Engineer: The target is a PPOX class F420-dependent oxidoreductase from Nocardia, and the binder is a 64-residue minibinder.

Target sequence: MMIPTPGGCAGRSSVVTVVVGCPPDREGLMAQQERRSVRIARATYRLTDLIRDRRAFDVADYPPTGRDFAGFGSTRQCLLITFRRSGAAMPSPMNFGIADGKIYMRTELGSAKVRRLRADPRVVLVPCDFRGKPKGAAVAALGRLLSEAEAAAADAVIAANWSAPMRMVERGLERASEQLDMPLAYLEFTPA

Starting binder: MKLEKKSSEELAKMYFKRIASGKDDKLTKDIADRLIEIIETGKGFDKEIAKKTLIFLYEHNPND

Co-folded model of the target and the binder:
């Protein structure tokens, strides 16, 4: 979003008091977000690196032969495979929900997977277990970042795919995770 | 501290608080190891919450 919250707060006519209303300089904001991001990434990788199934990375073994998301109802997670500019496949095991033939997910707004999605909306989705082991036909899809107005409906669809124990504690975990101060993006995927 | 007596929900809350505070010390590592142990060898409700904690962290991971 570079639409201009104009970095320039003022013309010549009202200089000092207008500075109070200007956003922080871009370099300072990015440095702060970067430090927080490093802490969260390190903490996440400490838990995931020993558990994630290696077959999640073998995207060539899972060509997108599926035509819709009918096969995704049997799992609680799926792989979201986004691509770097190099073409390297980047698998992410994700909670998801299904409604009206589309898949919904949530993730950190400033994440690499969101940046990849903005650059190239083409993804592959694969039903998987919680470790990312593929459990069904892969589906090529197009991803879209949802507006703030669409977020609540998408969140409800995602939550509907949780088990009953997870629903019982979800509010407590969400409240605890607010300390991470990482704003969320909501994503919609349509079979391509 | 006796981590083996903590539920996965308690461990997750502790872990989130420590990452948010920048506390990357032995206790933070021990909490993560305990959550992994519950995922690998636990049962029932507690195991499912430990799994949820991992996926919740994954959703918040900016580098993936």
């Amino acid at each position: 979003m570079m639409i201009p919250t104009p970095g320039g707060c003022a013309g010549r006519s009202s200089v000092v008091t207008v500075v109070v209303g200007c956003p922080p300089d871009r370099e300072g904001l990015m440095a702060q977000q970067e430090r927080r991001s490093v802490r969260i990434a390190r903490a996440t990788y400490r838990l995931t690196d020993l558990i994630r199934d290696r077959r999640a990375f073998d995207v060539a073994d899972y060509p997108p032969t599926g035509r819709d998301f009918a096969g995704f109802g049997s799992t609680r997670q799926c792989l979201l495979i986004t691509f770097r500019r190099s073409g390297a496949a980047m698998p992410s095991p994700m909670n998801f929900g299904i409604a009206d033939g589309k898949i919904y997910m949530r993730t950190e707004l400033g994440s690499a997977k969101v940046r990849r999605l903005r650059a190239d909306p083409r993804v592959v989705l694969v039903p998987c277990d919680f470790r990312g082991k593929p459990k069904g036909a892969a589906v090529a899809a197009l991803g879209r970042l949802l507006s703030e107005a669409e977020a609540a409906a998408a969140d409800a669809v995602i939550a509907a795919n949780w088990s009953a124990p997870m629903r019982m504690v979800e509010r407590g975990l969400e409240r605890a995770s607010e300390q991470l101060d990482m704003p969320l993006a909501y994503l919609e995927f349509t079979p391509a | 501290m006796k981590l083996e007596k903590k539920s996965s929900e308690e461990l997750a809350k502790m872990y989130f608080k420590r990452i948010a505070s920048g506390k990357d010390d032995k206790l933070t590592k021990d909490i993560a190891d305990r959550l992994i142990e519950i995922i690998e060898t636990g049962k029932g409700f507690d195991k499912e919450i430990a799994k949820k904690t991992l996926i919740f962290l994954y959703e918040h991971n900016p580098n993936d």

Where does it sit?

Analyst: Its three helices and tail lie against target helices and neighboring strands and loops, a site mixing hydrophobic and charged residues. All structures and outcomes here are computed, not measured, and real binding may differ.

Engineer: Each candidate is built on the best design so far, the reference. If K52D/Y58L/N61R were made, would it lose grip on the target?

Analyst: No, its predicted grip stays about the same, so the reference stands. Binder D52 trades one like-charge neighbor, target R106, for another, E170. Binder L58 keeps the tyrosine's packing on target T48 and P93, while R61 adds a hydrogen bond to T48 but approaches the target's positive R52. Gains and losses may cancel.

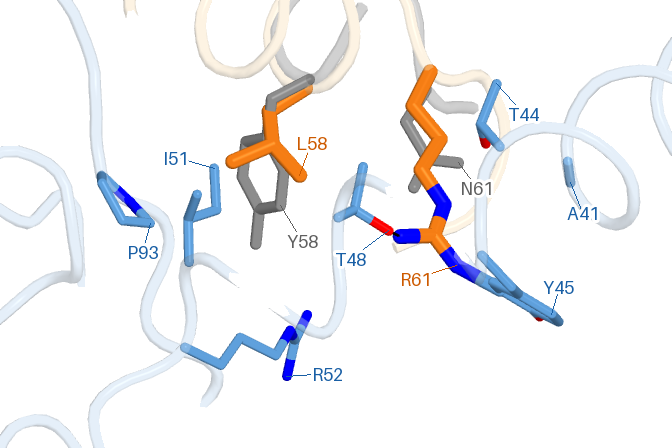
Y58L and N61R, with old side chains gray, new ones orange, and target residues including Y45, T48, R52 and P93 blue. Each close-up shows one of several predicted models, with close polar atoms joined by dashes; the description keeps to bonds found in a majority of the models.

Engineer: Tell me whether A20G/F45Y/K52P binds better or worse than the reference.

Analyst: Worse, in the prediction. Originally, binder A20 touches target Q179, F45 meets P165 and V169, and K52 meets W162 and M166. The candidate cannot be placed reliably, so contacts offer no explanation, though proline may disrupt helix 3.

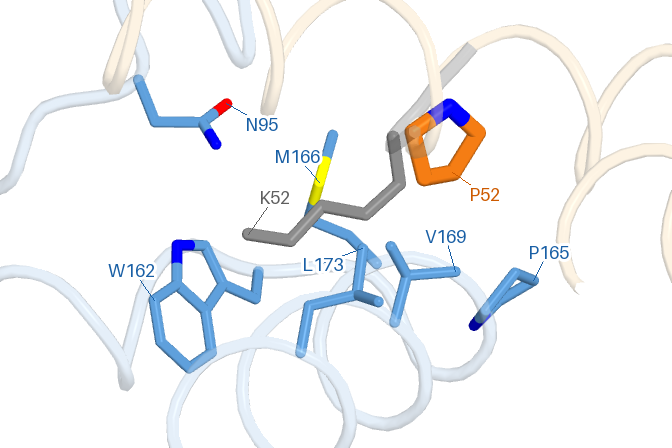
K52P beside target W162, P165, M166 and V169.

Engineer: Would Y58F/N63F be considered affinity-maturing?

Analyst: Yes, it matures predicted affinity and becomes the reference. Without its hydroxyl, the binder's ring at 58 keeps target T48, R52 and P93 and exchanges S92 for hydrophobic I51. In the tail, F63 rests against target R42 and Y45, where asparagine made little contact. Added nonpolar packing plausibly helps, but either mutation could be responsible.

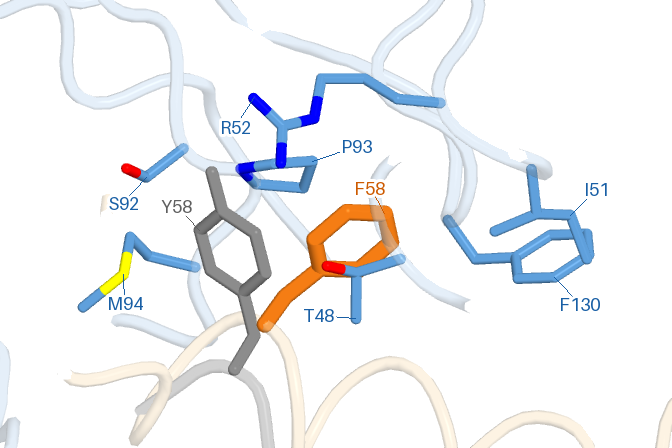
Y58F among target T48, I51, R52, S92 and P93.

Engineer: Where does A20L/K52R stand relative to the reference?

Analyst: Far behind in modelled binding. Binder L20 keeps target L180 but loses Q179. Binder R52 gains a salt bridge to target E170 while nearing positive R106, and binder F16 and F56 both leave S177. Bulkier side chains may shift the fit, at a cost the bridge cannot repay.

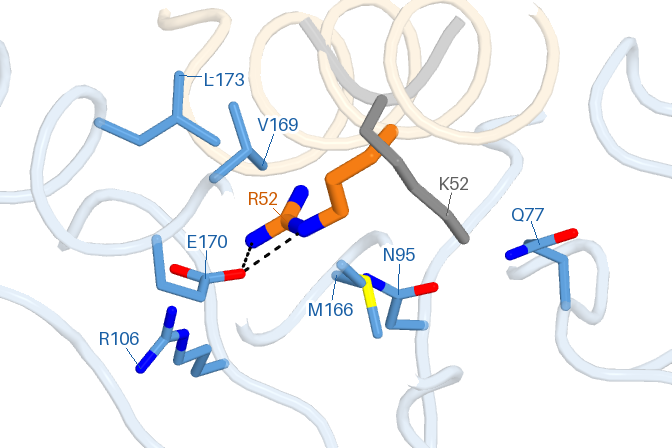
K52R with target R106, M166, V169, E170 and L173.

Engineer: Is binding preserved, improved or reduced following K17E/F56L?

Analyst: Roughly preserved, as computed, and the reference stays. Binder position 17 only grazes target Q179 with either charge. L56 keeps the ring's contact with target L173 but drops E174 and S177, suggesting that an aromatic is dispensable there.

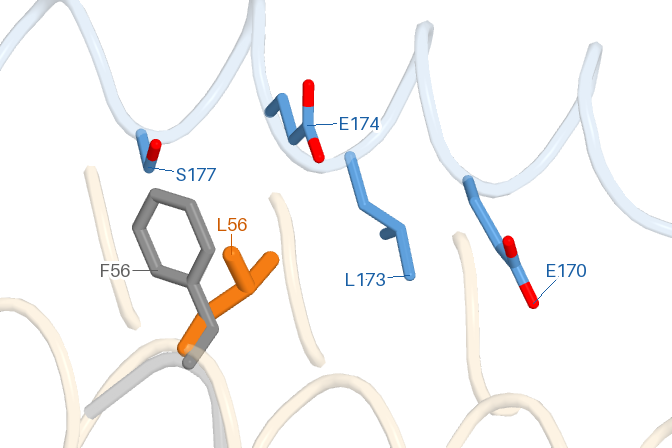
F56L facing target E170, L173, E174 and S177.

Engineer: Would a D24K/E59K candidate lose grip?

Analyst: Yes, its grip is expected to loosen greatly. Binder K24 forfeits the aspartate's salt bridge to target R46. Binder K59 pairs with target E170, but loses the glutamate's M94 packing and N95 hydrogen bond and lies near positive R106. Either charge reversal could be costly.

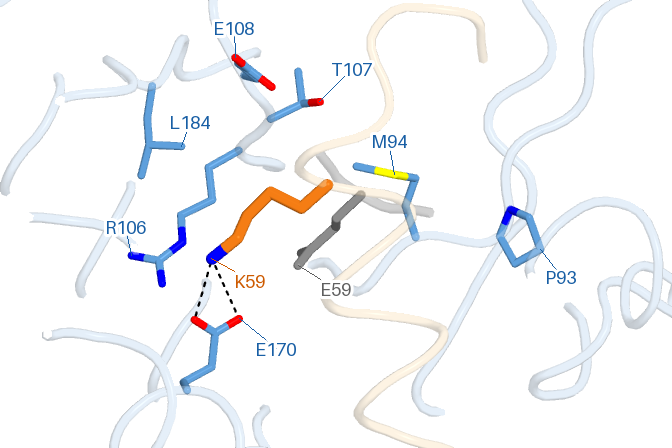
E59K near target M94, R106, T107 and E170.

Engineer: Does K13F/A32P/L57R leave binding better or worse?

Analyst: Far worse, by prediction, with no dependable bound arrangement. In the reference, binder K13 skims target A176 and Q179, A32 touches L47, and L57 touches Y45. Proline may distort helix 2, and arginine may suit the leucine's packing role poorly, but both are guesses from chemistry.

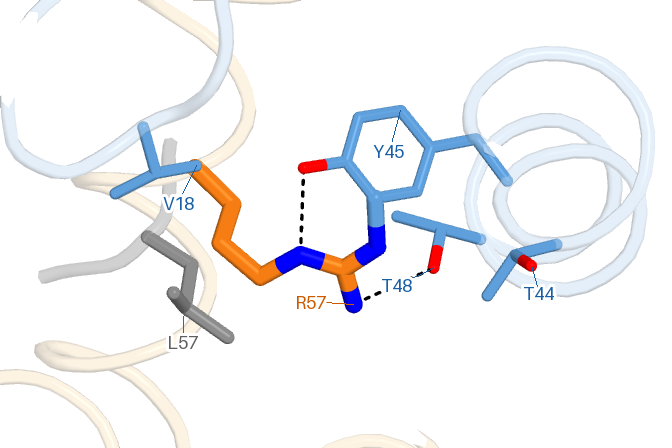
L57R beside target T44, Y45 and T48.

Engineer: Would L57W/E59W/N61L mature affinity?

Analyst: No, it sharply erodes predicted affinity, and the binder's placement becomes uncertain. The mutations remove side chains that hydrogen-bond to the target, E59 to N95 and N61 to T48. Two tryptophans, one replacing the leucine against target Y45, might also crowd the interface.

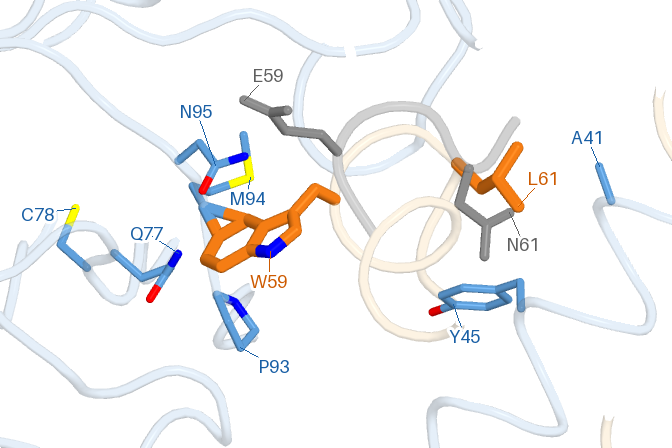
E59W and N61L with target Y45, Q77, M94 and N95.

Engineer: Where does Y15W/F56R stand against the reference?

Analyst: Behind it in predicted binding. Binder W15 loses the tyrosine's hydrogen bond to the backbone of target T44 and hardly reaches L47. Binder R56 keeps target L173, bridges to E170 and hydrogen-bonds to S177, though near positive R106. The loss at 15 may outweigh those gains, but neither mutation appears alone.

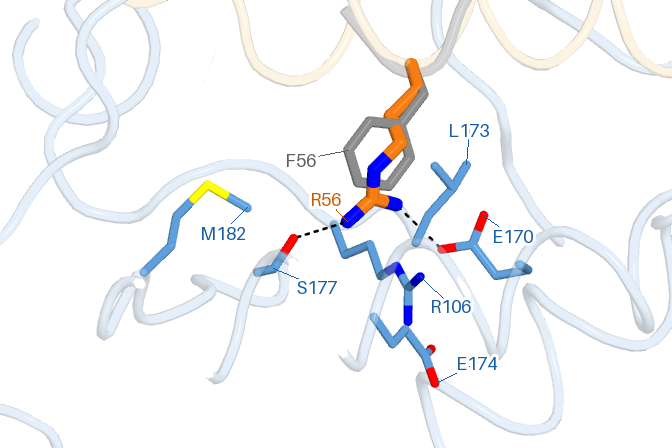
F56R among target R106, E170, L173 and S177.

Engineer: Following I39W/F56Y, is binding preserved, improved or reduced?

Analyst: It is predicted to be about preserved, so neither mutation is kept. Binder W39 retains target F130 and adds R131. Y56 stays on target L173 while swapping E174 and S177 for V169 and E170. Both positions seem tolerant of these larger rings.

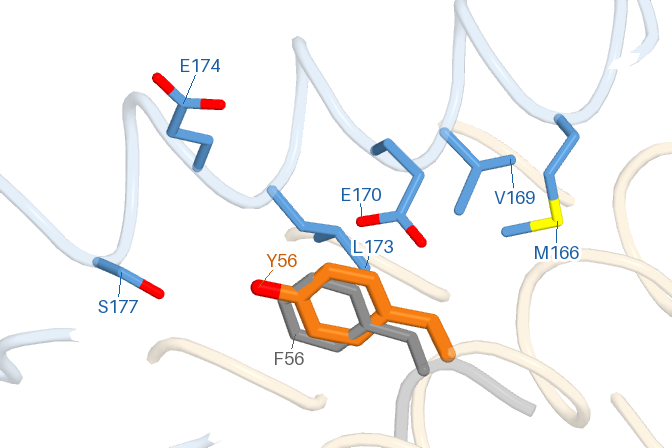
F56Y alongside target V169, E170, L173 and S177.

Engineer: If G22L/T28D/E59V were made, would its grip weaken?

Analyst: Yes, its modelled grip loosens a great deal. Binder L22 settles against target R39, and position 28 has no lasting contact before or after. V59 keeps the backbone hydrogen bond to target T107, but its side chain cannot bond to N95. Losing glutamate is a plausible cause, as is losing the loop's flexible glycine.

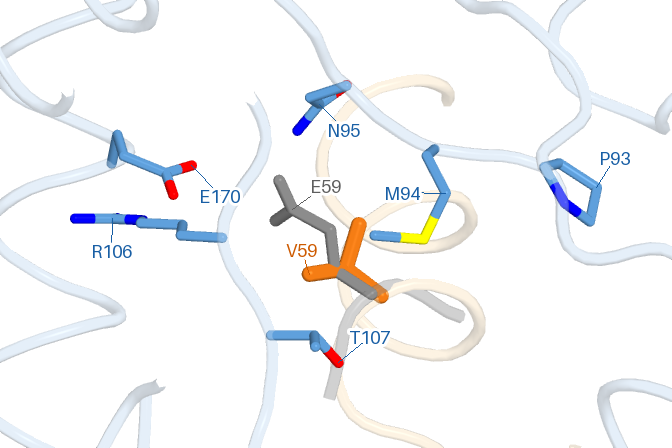
E59V with target M94, N95, R106 and T107.

Engineer: Tell me whether S21E/F56K/H60R binds better or worse.

Analyst: Far better in the prediction, making it the reference. Binder K56 gives up the ring's packing for a salt bridge to target E170, despite nearby R106. Where histidine touched target T107, R60 bridges to E108 and lies against L184. Binder position 21 still makes no steady contact. Matching both target glutamates probably helps, though the individual shares are unknown.

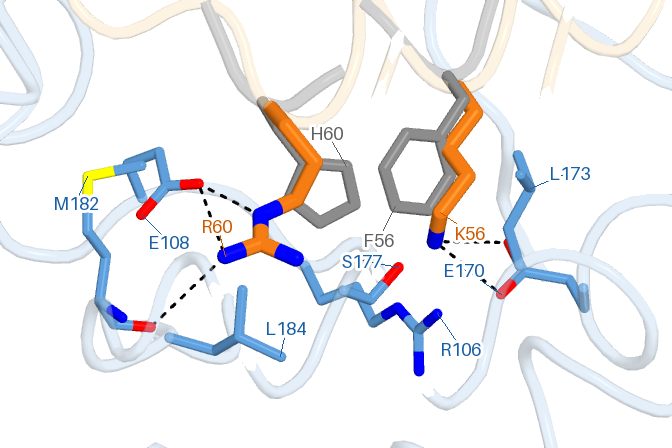
F56K and H60R with target R106, E108, E170 and L184.

Engineer: Would K51E/I55G count as affinity-maturing?

Analyst: No, computed affinity erodes severely. Binder position 51 leaves target F130 for W162 and a backbone hydrogen bond to Q77. Binder I55 nestles against target Q77, F130 and M166, whereas glycine merely brushes N95. Glycine probably leaves a gap and may destabilize the helix, although the charge reversal could contribute.

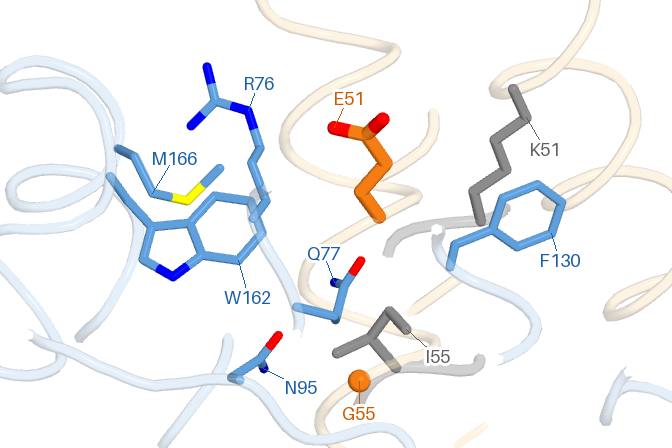
I55G and K51E near target Q77, F130, W162 and M166.

Engineer: Where does A32P/F58V stand relative to the reference?

Analyst: Far behind in expected binding, with no trustworthy pose. In the reference, binder A32 touches target L47, and F58 covers T48, R52 and P93. Valine may be too short, though leucine was tolerated earlier. Both candidates containing A32P lack a reliable pose, so a disrupted helix 2 is also plausible.

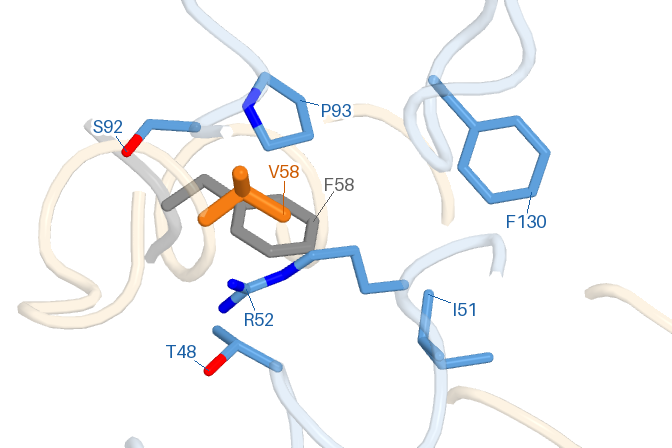
F58V laid onto the earlier design's pose, near target T48, R52 and P93.

Engineer: Is binding preserved, improved or reduced after F58Y/R60H/F63N?

Analyst: Greatly reduced, as predicted. All three restore starting residues. Binder Y58 keeps the ring's packing and adds hydrogen bonds, and N63 still touches target A41. H60, however, loses the target E108 bridge and L184, moving to S177 and L180. That points toward R60 without isolating it, and suggests that E21 and K56 cannot sustain the gain alone.

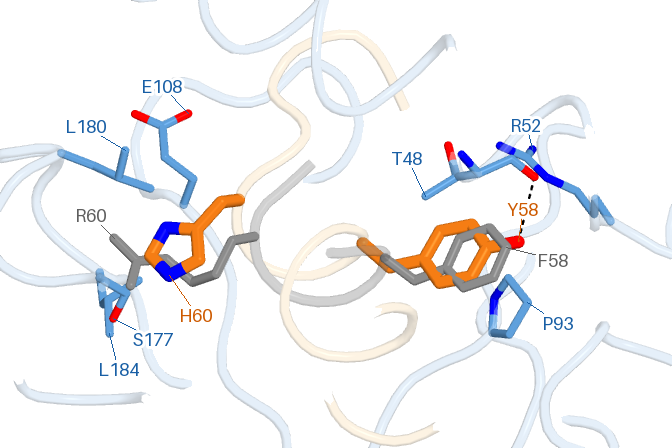
F58Y and R60H with target T48, R52, E108, S177 and L184.

Engineer: Which design is best overall?

Analyst: The one carrying S21E/F56K/Y58F/H60R/N63F. It is predicted to bind far better than the start, with a confidently modelled interface.

Final binder: MKLEKKSSEELAKMYFKRIAEGKDDKLTKDIADRLIEIIETGKGFDKEIAKKTLIKLFERNPFD

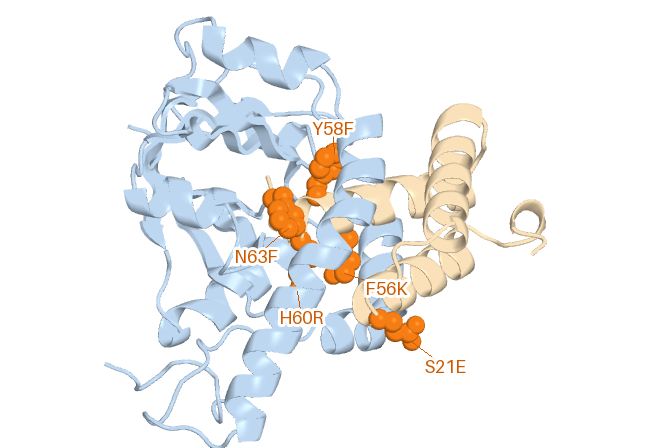
The final complex, with the target pale blue, the binder pale orange, and side chains that differ from the start as orange spheres.

Engineer: What does this target want from a binder?

Analyst: The predictions favor hydrophobic packing with complementary charges alongside, centered on helix 3. Binder L54 and I55 cover target F130 and its surroundings, while F58 lies on T48, R52 and P93. From the other helices, Y15 and I36 meet target L47, and F16 meets L173. Phenylalanines at binder 58 and 63 are favored as a pair.

The preferred charges are binder lysine 56 facing target E170, arginine 60 facing E108, and glutamate 59 facing R106. Binder position 56 also tolerates leucine or tyrosine, and a salt bridge there does not guarantee a gain.

The predictions disfavor candidates with helical prolines, glycine at 55, or replacements of binder Y15, A20, L57 or E59. Those mutations all come with others, so each warning is an inference.